The starting design was a 63-residue minibinder whose two main helices lay against a helical face of Csm2, a Cms protein from the CRISPR system of Rhodothermus.

Target sequence: MNIPGDLAKLKPEEIDSLANEMGRKYAQNVKTAQVRNVFAHINRMRTRMRRGQGIGPEMRRDLVMLKPRLAYAGGRQKEVRPMSDDLRQAVDAVLNSQNFEQALRNFFDLVEAIVAYHKYHGGTDN

Starting binder sequence: NPPPPETRRELRAYYSREFMDWIREEIAAAIANGDDDEDERDGFLSALSEFQAMMDALDDELQ

Folding the sequences together gives this model.
């Protein structure tokens, strides 16, 4: 499965398909609590975007800082590393996008769907 | 297109402060939670490596 170099290029059906594959992959080794912990900061970013008057320069800076946060998560728990690597690739696909706002919205949609598919494919709270 | 040199200096300072503040918070939380020292060390080193790569990339845009 390939994360494109520009996340803005994903159609809704492609976001759904990618999230399904990623959620199924992670359900085998990554627990629901680990997924929630990794995505907690991303969810706070999404909430600020929805409450704000659009996407400002602070959001881009927060996205850049997400990369070392993801590296931390994968470094401390080896079963999380494939997910952290995939998500860092997705972050780069937003930062390098020709349409940052669309890419960021797609990123948040992808993350939300991954959480849902992780649970759907049998990810556990244990 | 790369930001002006003074903006890059400001960005380096911003990212460095954000990184250090975040790491201090993570260390404090790990101590409070009694987290495994080896896991925390591995996480910190991975984060530091990524952050160093970010700072190197920012400097390379000046060349």
């Amino acid at each position: 499965m390939n994360i494109p170099g520009d996340l803005a290029k994903l159609k809704p059906e492609e976001i759904d398909s990618l999230a399904n594959e990623m959620g199924r992959k992670y359900a085998q080794n990554v627990k629901t609590a680990q997924v929630r912990n990794v995505f907690a900061h991303i969810n706070r970013m999404r909430t600020r975007m929805r409450r704000g008057q659009g996407i400002g320069p602070e959001m881009r800076r927060d996205l850049v800082m997400l990369k070392p946060r993801l590296a931390y998560a994968g470094g401390r728990q080896k079963e999380v590393r494939p997910m952290s690597d995939d998500l860092r690739q997705a972050v780069d696909a937003v930062l390098n996008s020709q349409n940052f706002e669309q890419a960021l919205r797609n990123f948040f949609d992808l993350v939300e769907a991954i959480v849902a598919y992780h649970k759907y494919h049998g990810g556990t709270d244990n | 297109n790369p930001p002006p040199p003074e903006t890059r200096r400001e960005l380096r300072a911003y990212y460095s402060r954000e990184f250090m503040d975040w790491i201090r918070e993570e260390i404090a939380a790990a101590i409070a939670n009694g987290d495994d020292d080896e896991d925390e060390r591995d996480g910190f080193l991975s984060a530091l490596s990524e952050f160093q790569a970010m700072m190197d990339a920012l400097d390379d845009e000046l060349q």

Along the binder's first helix, Y14 and Y15 met target R61, with Y15 also reaching V64 and M65. Binder E18 and F19 rested against target M65, F19 and W22 covered P68, and W22 extended to R69 and Y72. Binder E26 and E40 both hydrogen-bonded to target Y72, while E40 and the loop residue D35 formed salt bridges with target R76. From the second helix, S46, A47, E50 and M54 lined the target from Y72 back to V64, with E50 pairing with target K67 and R88.

Every structure and outcome here was computed, with each effect judged by comparing predicted interfaces, and nothing was measured. Each step placed substitutions in the parent, meaning the best binder up to that point.

## Step 1: Positions 18, 19, 26 and 42

E18→M/F19→M/E26→D/D42→E made predicted affinity much lower. The variant could not be placed reliably on the target, so its contacts are unknown. In the parent, the F19 ring lay over target M65 and P68, and E26 hydrogen-bonded to target Y72. A flexible methionine may replace that ring poorly, and aspartate has a shorter reach than glutamate, but neither substitution was tested alone.

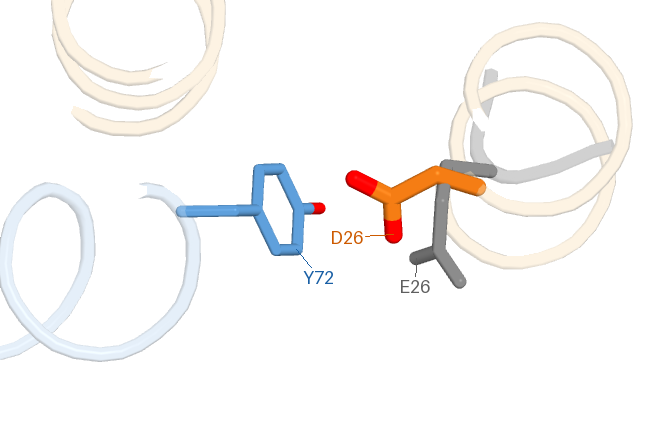
E26→D beside target Y72, overlaid on the parent's pose, with the old side chain gray, the new one orange and target residues blue. Here and below, any dashes link polar atoms that lie close in one sampled model; the text counts only contacts that most of the models share.

## Step 2: Positions 15 and 50

With Y15→L/E50→Y, predicted affinity was lower. Leucine kept the hydrophobic contacts with target V64 and M65 but no longer reached R61. Y50 still lay against target K67, P68, A71 and R88, though without the glutamate's salt bridges. Nearby, binder S46 lost touch with target A71, and E26 no longer rested against target Y72. The smaller residue at 15 or the bulkier one at 50 may have loosened the fit.

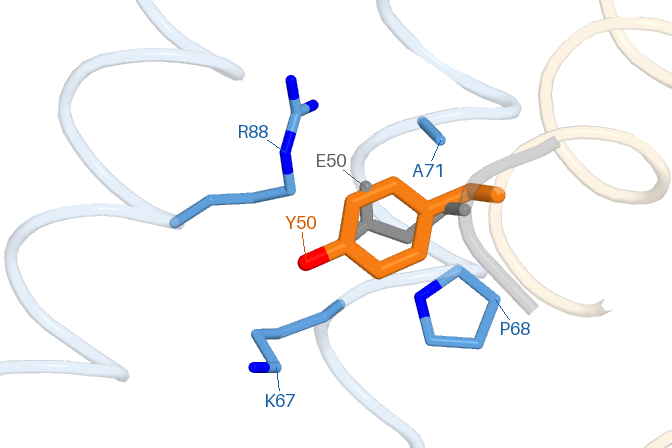
E50→Y with target K67, P68, A71 and R88.

## Step 3: Positions 7, 42, 46 and 50

T7→K/D42→R/S46→E/E50→V gave higher predicted affinity, and this variant became the parent. Where D42 had only grazed target G75 and R76, the longer R42 hydrogen-bonded to their backbone. E46 kept the serine's contact with target A71, added G75 and formed a salt bridge with R81. V50 gave up the salt bridges to target K67 and R88 but stayed against K67, P68 and A71, a surface whose aliphatic parts suit valine. Position 7 had no consistent contact before or after.

The new polar contacts plausibly account for the gain, although the credit cannot be divided. The salt bridges at 50 were evidently dispensable in this combination.

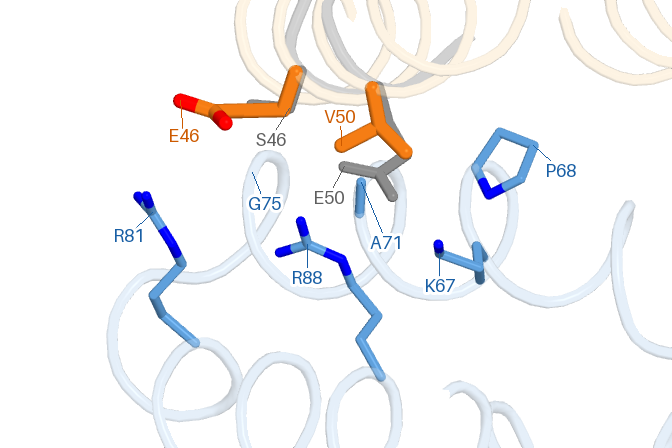
E50→V and S46→E among target K67, P68, A71, G75, R81 and R88.

## Step 4: Positions 26 and 40

Predicted affinity fell sharply with E26→W/E40→L. Both glutamates had hydrogen-bonded to target Y72, and E40 had also paired with target R76. W26 still leaned on Y72 without a hydrogen bond, and L40 merely brushed it. The lost polar contacts are one possible cause, but so is the difficulty of fitting a large indole beside the target's tyrosine. This pair did not show that either glutamate was needed for its bonds.

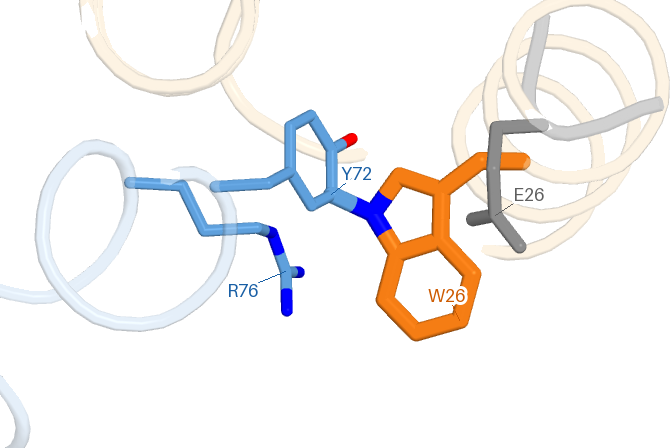
E26→W near target Y72 and R76.

## Step 5: Positions 14 and 15

Y14→E/Y15→D led to much lower predicted affinity. Both acids still touched target R61, but neither formed a salt bridge with it, and D15 lost the contact with target V64. Binder E18 also left target M65 and ended up near the like charge of target D62. An exposed arginine can look like an invitation for acids, yet this patch seems better served by rings that cover its aliphatic stem and the hydrophobic residues next to it.

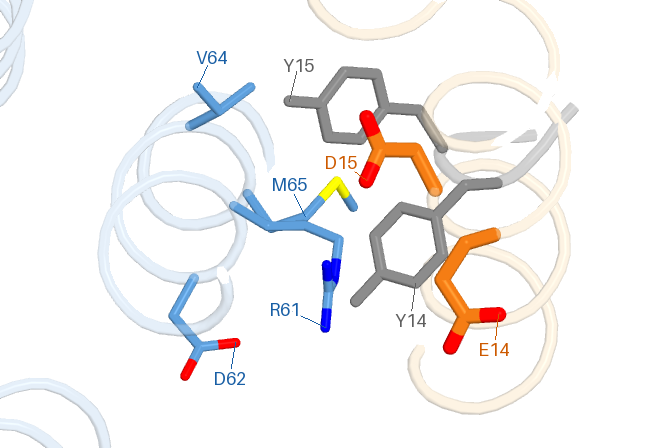
Y15→D and Y14→E with target R61, D62, V64 and M65.

## Step 6: Positions 14, 15, 19 and 35

For Y14→Q/Y15→Q/F19→I/D35→Q, predicted affinity was again far lower. Q14 had no lasting contact, and Q15 only skimmed target M65, whereas I19 kept the phenylalanine's partners, target M65 and P68. Q35 exchanged a salt bridge with target R76 for a hydrogen bond, and E26 lost its hydrogen bond to target Y72. A new salt bridge from binder E18 to target R61 did not compensate. With step 5, this suggests that the tyrosines' broad surfaces mattered, since neutral polar replacements also fared poorly.

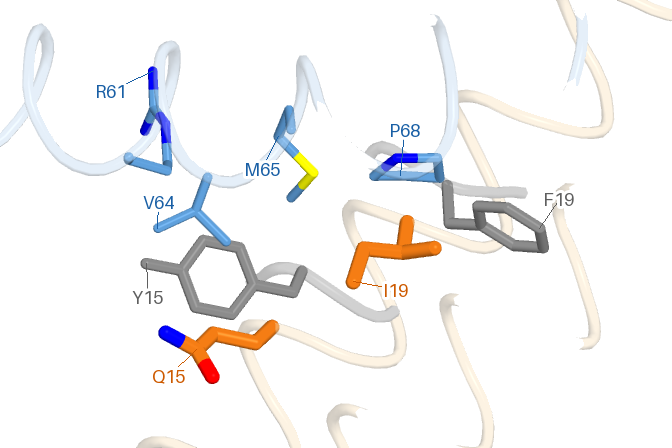
Y15→Q and F19→I with target R61, V64, M65 and P68.

## Step 7: Positions 35 and 43

D35→W/G43→F brought a large drop in predicted affinity. No dependable binding arrangement emerged. In the parent, G43 sat just at the edge of contact with target A71, Y72, G75 and R76. A glycine so close to several residues may be there with little room for a side chain, so phenylalanine could have forced the helices apart. Tryptophan at 35 also removed the charge that had paired with target R76.

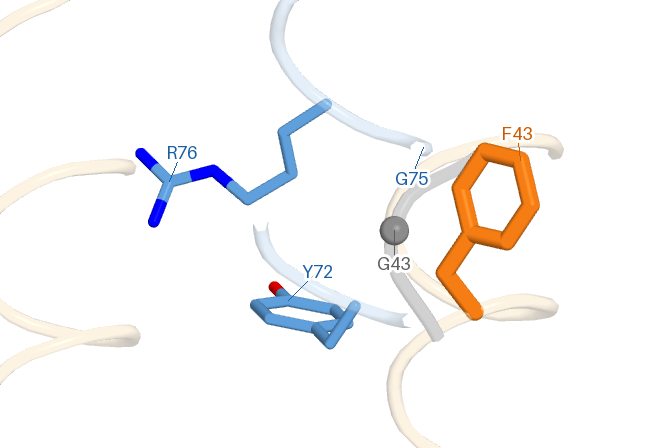
G43→F beside target Y72, G75 and R76.

## Step 8: Positions 15, 22, 47 and 50

The set Y15→M/W22→Q/A47→V/V50→M left predicted affinity much lower. The model could not settle on a complex. Three of these positions had surrounded target P68: W22 from the first helix, and A47 and V50 from the second. Removing the large ring on one side while enlarging both residues on the other probably spoiled the fit around the proline, though the loss of Y15 may have contributed.

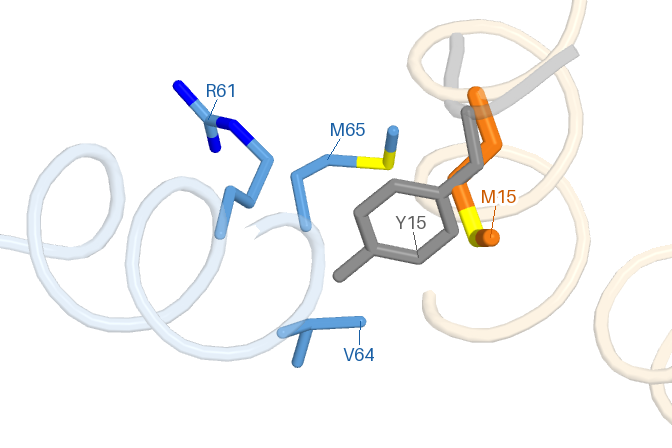
Y15→M overlaid on the parent's pose, with target R61, V64 and M65.

## Step 9: Positions 22 and 43

Predicted affinity was far lower after W22→Y/G43→D. The variant's placement was too uncertain to read contacts from. Tyrosine is aromatic, but may not cover target P68, R69 and Y72 as tryptophan did. Aspartate, meanwhile, put both a side chain and a charge into the apparently narrow space at 43. Either could explain the result.

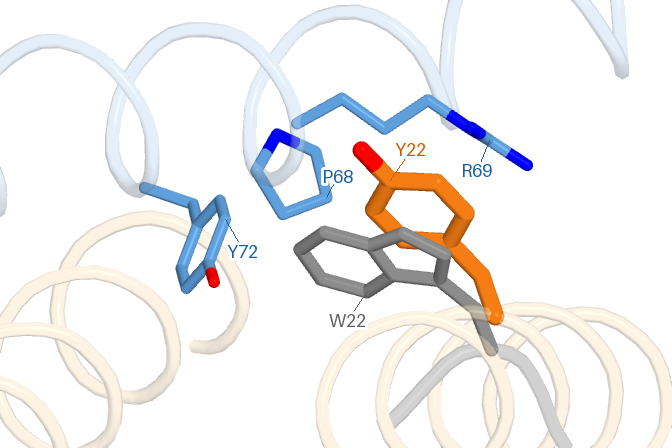
W22→Y overlaid on the parent's pose, with target P68, R69 and Y72.

## Step 10: Positions 11 and 42

L11→K/R42→Y lowered predicted affinity. L11 had made only glancing contact with target R61, and lysine made none consistently. Y42 just grazed target G75, losing the arginine's hydrogen bonding to the G75 and R76 backbone. Binder D39 also came away from target R76, while Y14 gained a hydrogen bond to target R61. Since position 11 was peripheral, the likelier cause was the loss of R42, whose long, flexible side chain is well suited to reaching backbone carbonyls.

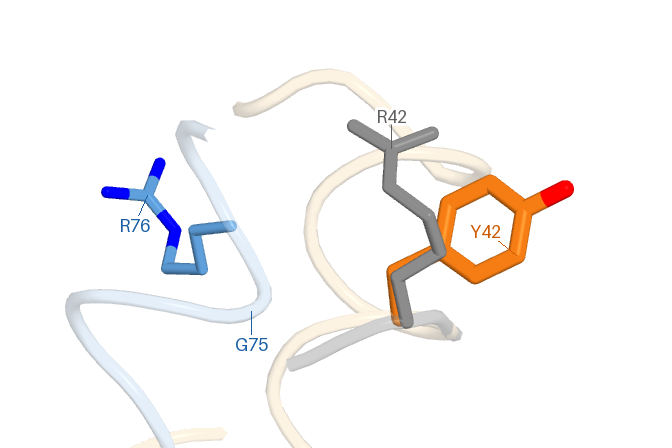
R42→Y next to target G75 and R76.

## Step 11: Positions 14, 40, 44 and 50

A steep fall in predicted affinity followed Y14→K/E40→D/F44→Y/V50→Y. K14 was nearly out of contact with target R61, whose positive charge it shared. D40 kept the salt bridge to target R76, but neither it nor E26 hydrogen-bonded to target Y72. Y44 stayed against Y72 as phenylalanine had, and Y50 added target R88 to the valine's contacts. As in step 2, a variant with tyrosine at 50 did worse despite touching a broad patch. The loss of Y14 is also a reasonable suspect.

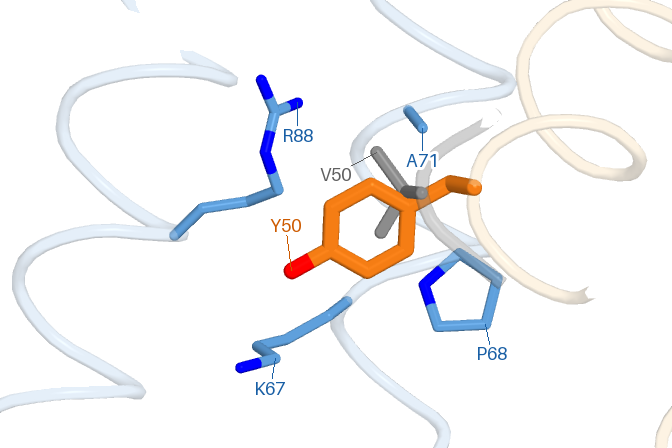
V50→Y with target K67, P68, A71 and R88.

## Step 12: Positions 47 and 54

With A47→P/M54→Q, predicted affinity dropped a long way. The prediction offered no trustworthy docking. A47 had nestled against target P68 and Y72, and proline in mid-helix would be expected to break backbone hydrogen bonding and distort that surface. Glutamine also put a polar group where M54 had covered the nonpolar target residues V64 and P68.

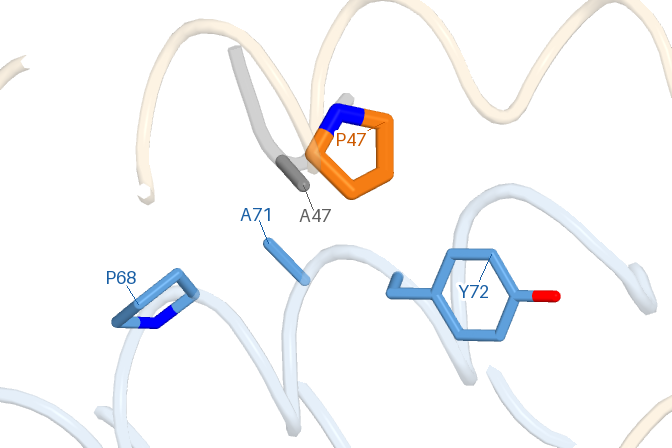
A47→P near target P68, A71 and Y72.

## Step 13: Positions 11, 35, 39 and 51

L11→G/D35→E/D39→P/F51→G produced much lower predicted affinity. It was unclear where this variant would sit. L11 and F51 had hardly met the target, so replacing them with glycine may have harmed the binder's own helices and core more than its interface. Proline removed the aspartate that had rested against target R76, while E35 retained the loop's negative charge.

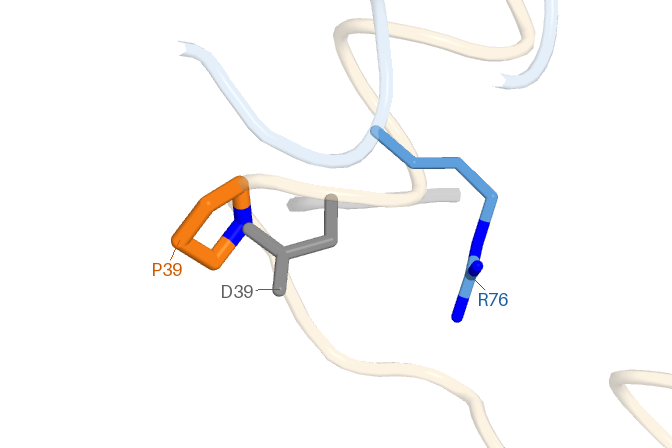
D39→P overlaid on the parent's pose, beside target R76.

## Step 14: Positions 46 and 47

The double lysine substitution E46→K/A47→K made predicted affinity far lower. No convincing complex was found. E46 had paired with target R81, so lysine reversed a favorable charge on an already basic face. At 47, a long charged chain replaced a methyl group tucked against target P68 and Y72. Repulsion and crowding are both plausible explanations.

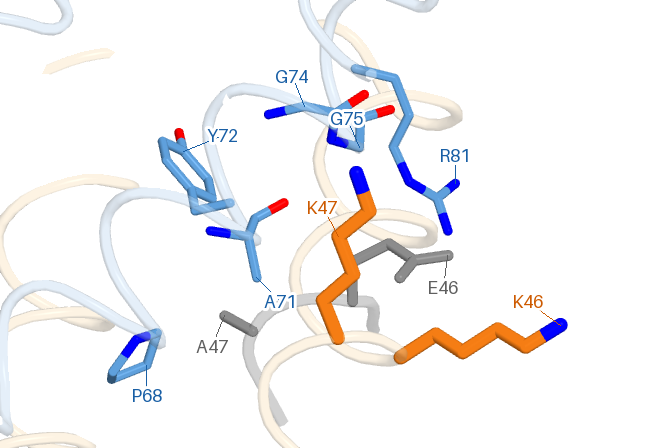
A47→K and E46→K overlaid on the parent's pose, with target P68, A71, Y72, G74, G75 and R81.

## Step 15: Positions 15, 22, 35 and 46

Y15→Q/W22→E/D35→Y/E46→D also gave much lower predicted affinity. The binder's position on the target was unresolved. The substitutions removed the rings that had covered target R61, V64, M65, P68, R69 and Y72, along with the loop's charge partner for target R76. D46 remained acidic but may have been too short to reach target R81. With so much changed, its own effect could not be judged.

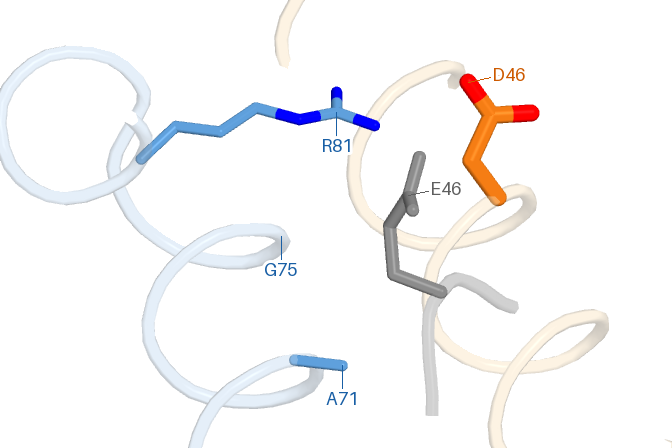
E46→D with target A71, G75 and R81.

## Step 16: Positions 19 and 43

Predicted affinity was much lower for F19→I/G43→M. Once more, the model could not place the binder with confidence. I19 had kept its contacts with target M65 and P68 in step 6, which points suspicion toward M43. Aromatic, acidic and now flexible hydrophobic residues at 43 had all accompanied the loss of a defined complex. That fits a shortage of space, although each came with a second substitution.

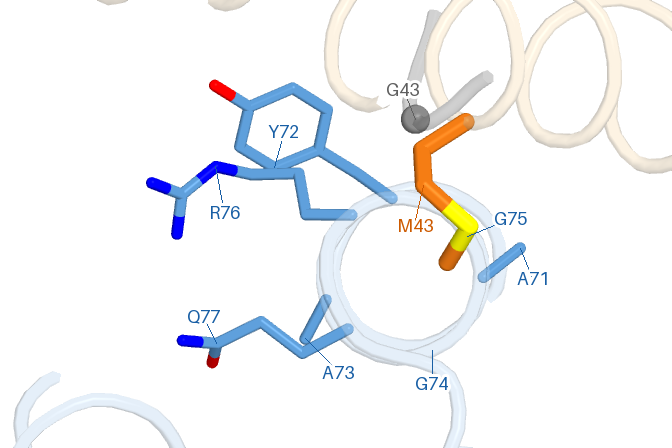
G43→M overlaid on the parent's pose, with target residues A71 through Q77, including Y72, G75 and R76.

## Step 17: Positions 40 and 44

E40→T/F44→L resulted in higher predicted affinity, and both substitutions were kept. T40 only lightly touched target Y72 and R76, giving up the glutamate's hydrogen bond and salt bridge. L44 lay against Y72 as F44 had, and binder E26 kept touching that ring but lost its hydrogen bond.

The contacts do not explain the gain. Smaller side chains may have let the helices settle better around target Y72. The result does suggest that lost hydrogen bonds to Y72 were not enough to account for the declines in steps 4, 6 and 11.

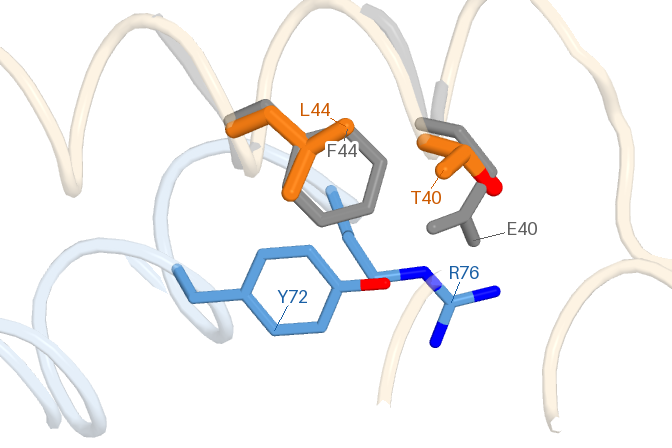
E40→T and F44→L with target Y72 and R76.

## The final design and what the target wants

The best design came from step 17 and carried T7→K/E40→T/D42→R/F44→L/S46→E/E50→V. Its predicted affinity was higher than the starting design's, and its interface was modelled with confidence.

Final binder sequence: NPPPPEKRRELRAYYSREFMDWIREEIAAAIANGDDDEDTRRGLLEALSVFQAMMDALDDELQ

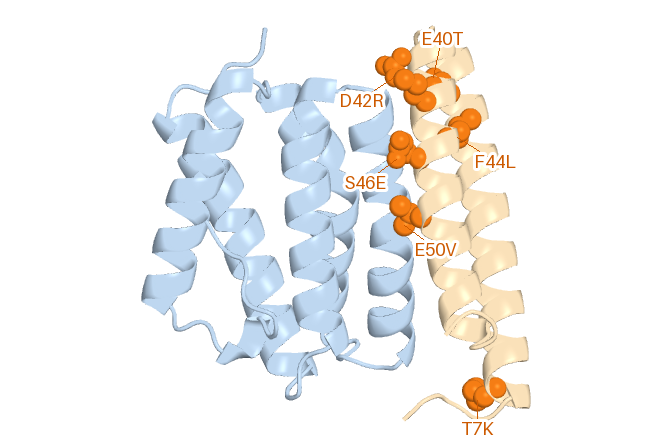
The final complex, with the target pale blue, the binder pale orange and side chains that differ from the start shown as orange spheres.

Because substitutions always came in groups, the preferences at single positions are inferences. The predictions favored a first helix with large aromatics: Y14 and Y15 at the target's R61, V64 and M65 patch, F19 over M65 and P68, and W22 across P68, R69 and Y72. On the second helix, they favored glycine at 43 and alanine at 47 where the chains come close, compact hydrophobics at 44 and 50, and methionine at 54 against target V64 and P68.

Around that core, the favored polar residues were an acid at 35 for target R76, arginine at 42 for the target's G75 and R76 backbone, and glutamate at 46 for target R81. The salt bridges from 40 and 50 and the hydrogen bonds to target Y72 could be given up in the right combination. The predictions argued against polar replacements for the aromatic rings, added bulk at 26, 43, 47 or 50, a positive charge facing target R81, and new prolines or glycines within the helices.